# Substitutions in a nanobody against a Caudoviricetes glutaredoxin

Target, glutaredoxin from Caudoviricetes: MAEKQVVLDLIADVASPTEVIFEDGQSSNEWLAPYDLRLTVSQNEGPNGYPEVNIIGDEDNLKRFLSEQDLEGSVEEVK

Starting nanobody, numbered sequentially rather than by an antibody scheme: QLQLVESGGGLVQAGGSLRLSCTASGFASRMGWFRQGPGKEREFVASIRTRRGSTYYADSVKGRFTISRDNAKNTLYLQMNSLKSEDTAVYYCAAYSLKVAVDSDEPDYWGKGTRVTVSS

All structures and binding changes here are computational predictions, not laboratory measurements.

## Trial 1

Q: Binder Phe27 rests against target Glu23 and Asp24, and binder Thr50 hydrogen-bonds through its backbone to Glu23. Would Phe27→Ile with Thr50→Asn make the complex more or less stable?

A: Much less stable, by prediction, so the starting design remains the parent. No reliable binding pose emerges, and neither substitution can be singled out.

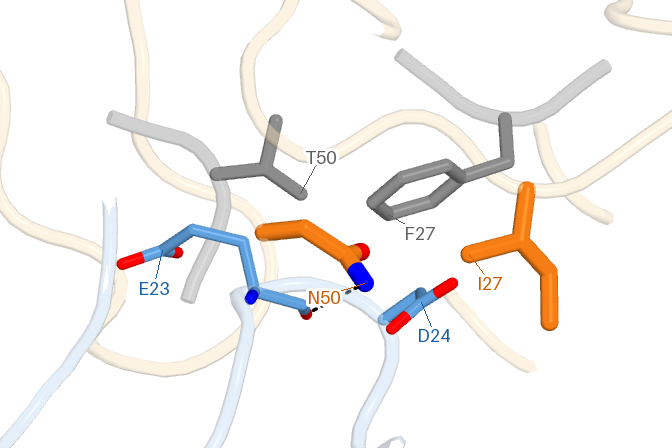
Phe27→Ile and Thr50→Asn near target Glu23 and Asp24, with old side chains gray, new ones orange and target residues blue. Dashes in these pictures mark polar contacts in a single prediction; the text follows the consensus of the predictions, so the two can differ.

## Trial 2

Q: Binder Arg49 salt-bridges target Asp13 and Glu23 and contacts Ala12 and Tyr50, while binder Ala101 touches target Asp9 and Tyr50. Would Arg49→Ala with Ala101→Tyr mature affinity?

A: No, predicted affinity erodes. Tyr101 adds contacts with target Ile11 and Asn48, but Ala49 has no lasting partner, and binder Arg52 loses its salt bridge to target Asp13. The lost charge pairing probably outweighs the added packing.

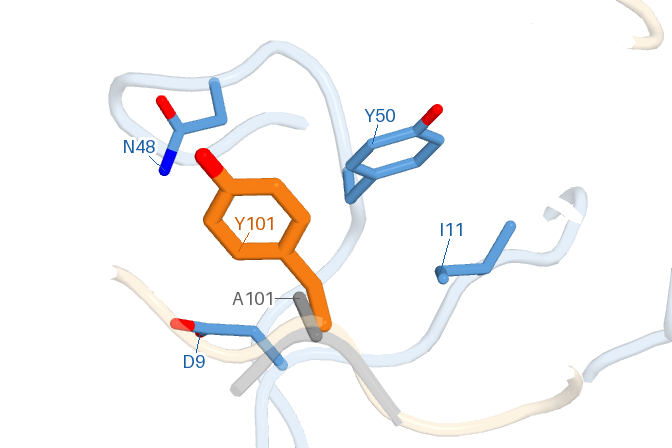
Ala101→Tyr with target Asp9, Ile11, Asn48 and Tyr50.

## Trial 3

Q: Binder Ser29 lies against target Glu23. What is the net effect of Ser29→Glu?

A: A gain in predicted binding, and this becomes the parent. Glu29 hydrogen-bonds to the Glu23 backbone. That may offset both its closeness to the like charge of target Asp24 and the loss of binder Lys99's hydrogen bond to target Gln26.

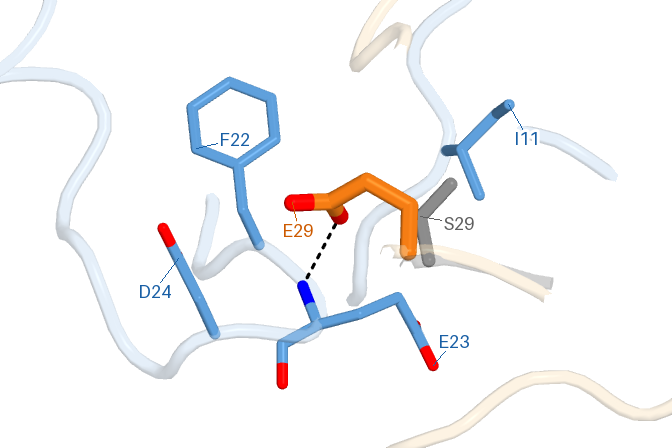
Ser29→Glu with target Ile11, Phe22, Glu23 and Asp24.

## Trial 4

Q: Binder Leu98 grazes target Ile11, and binder Ser104 makes no consistent contact. Would Leu98→Gly with Ser104→Asn raise or lower the complex's stability?

A: Modelled stability rises, and both substitutions carry forward. Neither new residue adds contacts, but binder Lys99 regains its bond to target Gln26, while binder Glu29 loses its bond to target Glu23. Glycine may let the loop settle better, though this trial cannot separate the substitutions.

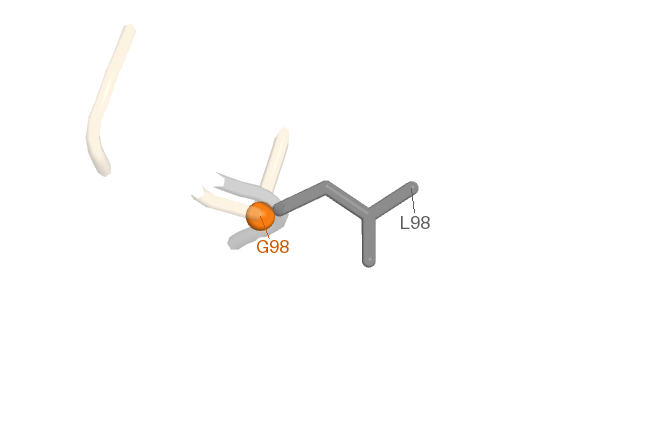
Leu98→Gly, with no target residue near enough to draw.

## Trial 5

Q: Binder Arg51 salt-bridges target Asp13 and touches Ile21 and Glu23. Binder Lys99 salt-bridges target Asp24 and lies against Phe22, Gln26 and Trp31. Is Arg51→Tyr with Lys99→Phe affinity-maturing?

A: No, computed affinity falls sharply, with no dependable pose. Aromatic rings cannot replace salt bridges, a likely cause at either position.

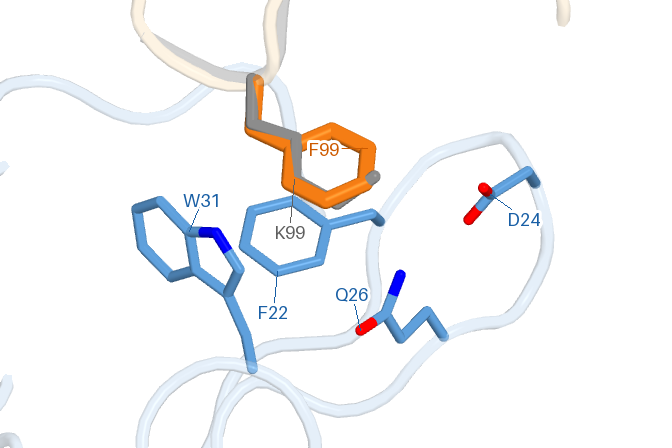
Lys99→Phe with target Phe22, Asp24, Gln26 and Trp31.

## Trial 6

Q: Binder Phe27 sits against target Glu23 and Asp24. What does Phe27→Tyr do to binding overall?

A: It brings a large predicted loss, and the binder cannot be placed with confidence. The added hydroxyl may fit poorly here. Since the Ile27 variant also fared badly, the site may need phenylalanine's particular shape.

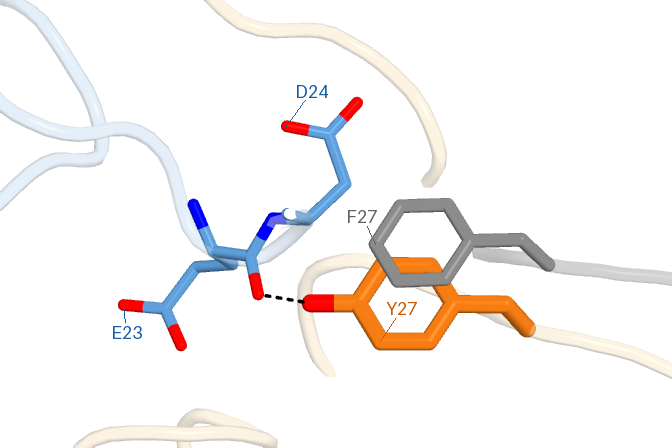
Phe27→Tyr with target Glu23 and Asp24.

## Trial 7

Q: Binder Lys99 pairs with target Asp24 and hydrogen-bonds to Gln26. With Lys99→Arg, is the complex more or less stable?

A: About equally stable in the prediction, so the parent keeps lysine. Arginine preserves both interactions and the packing against target Phe22 and Trp31, suggesting that either long, positive side chain can serve.

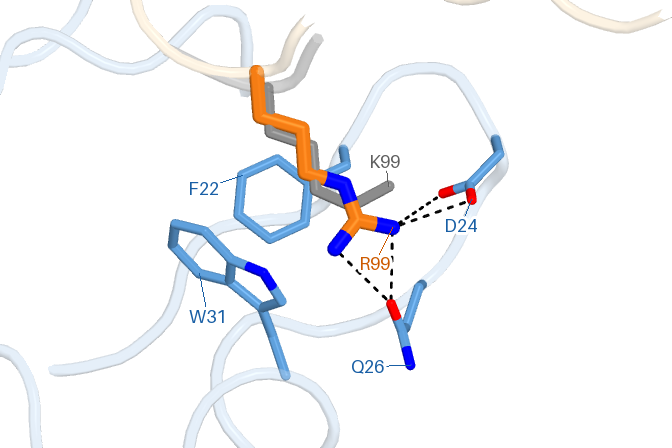
Lys99→Arg with target Phe22, Asp24, Gln26 and Trp31.

## Trial 8

Q: Binder Val100 nestles against target Leu8, Trp31 and Leu71. Would Val100→Ile mature affinity?

A: No, expected affinity stays about flat, and valine is retained. Isoleucine also reaches target Leu10, but binder Lys99 loses its hydrogen bond to target Gln26. This hydrophobic patch seems to accept either branched side chain.

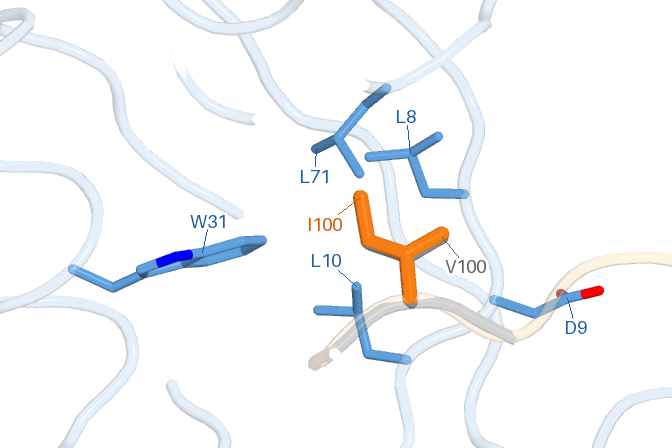
Val100→Ile with target Leu8, Asp9, Leu10, Trp31 and Leu71.

## Trial 9

Q: Binder Ser97 has no persistent contact with the target. What is the net effect of Ser97→Arg?

A: A gain in computed binding, making this the new parent. Arg97 has no regular partner either, so contacts do not explain the result. Longer-range attraction to the acidic target is one possibility.

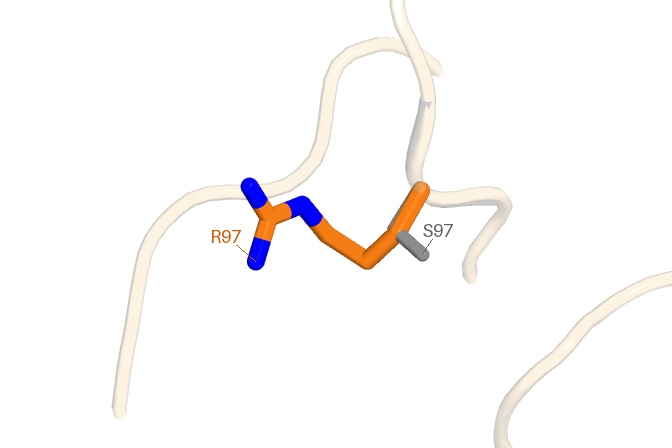
Ser97→Arg, with no target residue near enough to draw.

## Trial 10

Q: Binder Arg51 and Lys99 form salt bridges with target Asp13 and Asp24, respectively. How would Arg51→Ile with Lys99→Arg affect the complex's stability?

A: It is predicted to be far less stable. Arg99 keeps its bridge, whereas Ile51 holds on to target Glu23 but loses Asp13 and Ile21. Lys99→Arg alone was neutral in an earlier parent, so losing Arg51 is the likelier cause.

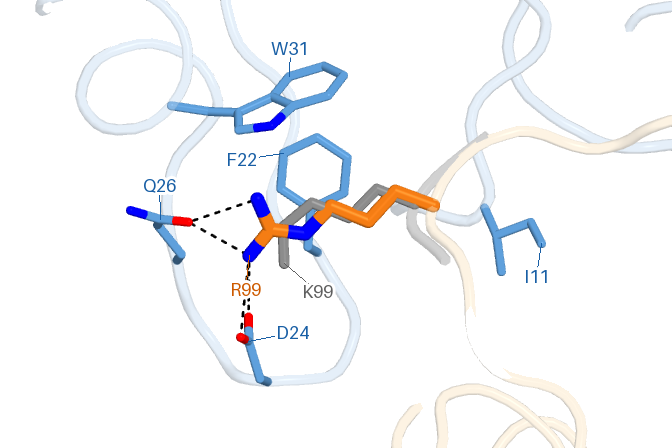
Lys99→Arg with target Ile11, Phe22, Asp24, Gln26 and Trp31.

## Trial 11

Q: Binder Phe27 touches target Glu23 and Asp24, and binder Lys99 pairs with that same aspartate. Does Phe27→Tyr with Lys99→Arg mature affinity?

A: No, modelled affinity drops steeply, and no trustworthy pose appears. Their separate trials point to tyrosine as the problem, with arginine offering no rescue.

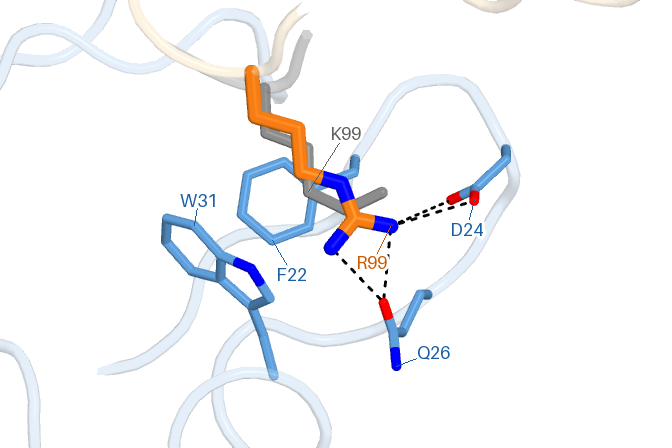
Lys99→Arg with target Phe22, Asp24, Gln26 and Trp31.

## Trial 12

Q: Binder Asp105 makes no sustained target contact. What is the net effect of Asp105→Glu?

A: A loss in predicted binding. Glu105 also lacks a partner, while binder Ala101 gains contact with target Ile11 and binder Arg51 leaves target Ile21. Charge is unchanged, so the longer side chain may shift the loop, though the contacts give no clear explanation.

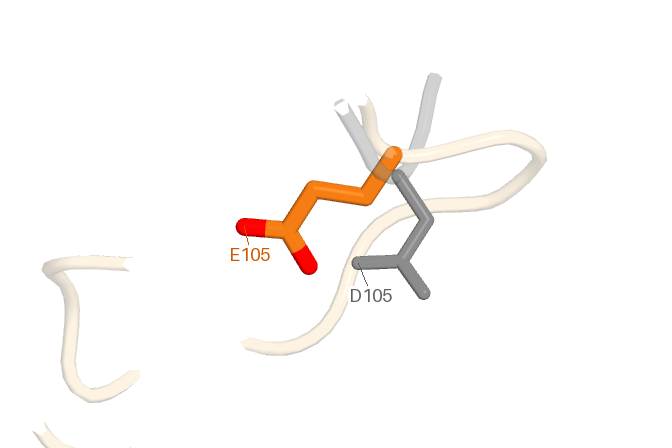
Asp105→Glu, with no target residue near enough to draw.

## Trial 13

Q: Binder Gly98 only brushes target Ile11. Would Gly98→Leu leave the complex more or less stable?

A: Far less stable, as modelled. Leu98 skims target Ile11 and Gln69. Despite some contacts gained elsewhere, binder Arg51 loses target Asp13 and Ile21, and binder Lys99 loses its bond to target Gln26. Glycine's small size or flexibility probably helps seat the binder, at least alongside Arg97, and may account for the gain in trial 4.

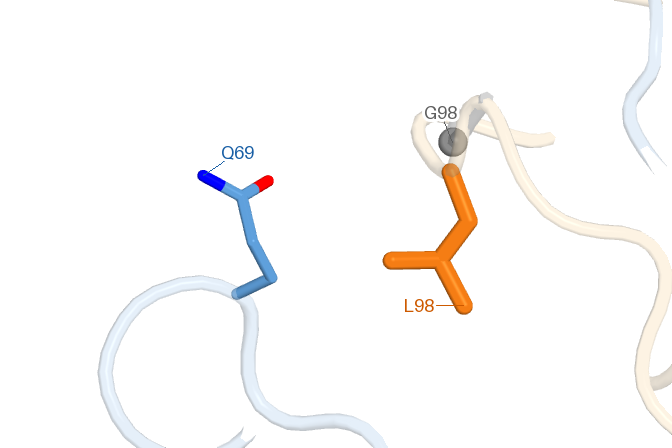
Gly98→Leu with target Gln69.

## Trial 14

Q: Binder Arg52 salt-bridges target Asp13 and bonds through its backbone to Glu23, while binder Lys99 pairs with target Asp24. Would Arg52→Leu with Lys99→Ala count as affinity maturation?

A: No, predicted affinity erodes severely, leaving the pose uncertain. Removing positive partners for the target's aspartates is a plausible cause, but each substitution's share is unknown.

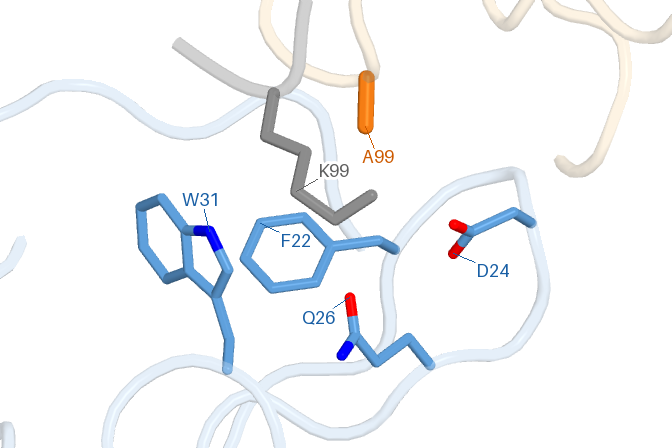
Lys99→Ala, overlaid on the parent's pose, with target Phe22, Asp24, Gln26 and Trp31.

## Trial 15

Q: Binder Lys99 lies along target Phe22 and Trp31 and pairs with Asp24. How does Lys99→Asp change binding overall?

A: A large loss is predicted, with no convincing bound arrangement. Aspartate probably repels Asp24 and is too short to reproduce lysine's packing.

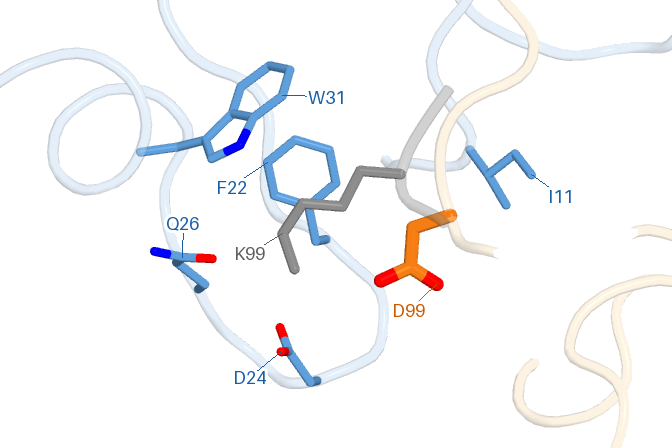
Lys99→Asp with target Ile11, Phe22, Asp24, Gln26 and Trp31.

## Trial 16

Q: Binder Arg49 bridges target Asp13 and Glu23, hydrogen-bonds to the Ala12 backbone and leans on Tyr50. Would Arg49→Lys make the complex more or less stable?

A: Much less stable, by prediction, and no reliable pose is found. Charge alone seems insufficient: arginine's flat guanidinium group can bond to several partners in a geometry that lysine cannot copy.

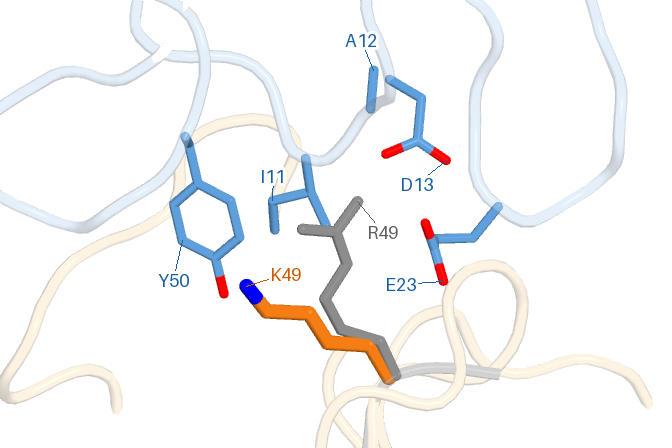
Arg49→Lys, overlaid on the parent's pose, with target Ile11, Ala12, Asp13, Glu23 and Tyr50.

## What the predictions favor

The best design comes from trial 9 and carries Ser29→Glu, Ser97→Arg, Leu98→Gly and Ser104→Asn. Its predicted binding is far better than the starting design's, and its interface is modelled with confidence.

Final sequence: QLQLVESGGGLVQAGGSLRLSCTASGFAERMGWFRQGPGKEREFVASIRTRRGSTYYADSVKGRFTISRDNAKNTLYLQMNSLKSEDTAVYYCAAYRGKVAVDNDEPDYWGKGTRVTVSS

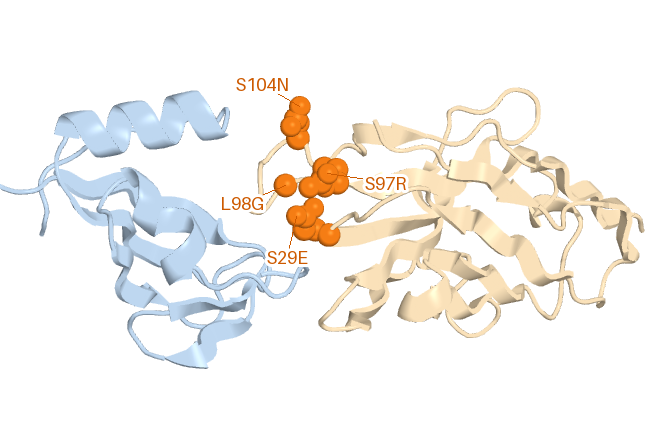
The final complex, with the target pale blue, the binder pale orange and side chains that differ from the start as orange spheres.

The predictions favor positive side chains facing target Asp13, Glu23 and Asp24. In the binder, that means arginine specifically at 49, probably arginine at 51 and 52 (changed only in pairs), and lysine or arginine at 99. Packing favors phenylalanine at 27 and valine or isoleucine at 100, while binder residues 99 and 101 pair backbone to backbone with target Ile11 and Asp9.

The gains come from around this core: binder Glu29, Arg97 and Gly98, with Asn104 never tested alone. Glu29 shows that added positive charge is not the only route to improvement.

The predictions argue against removing or reversing the core charges and against restoring leucine at 98. They also warn against the seemingly conservative Phe27→Tyr, Arg49→Lys and Asp105→Glu.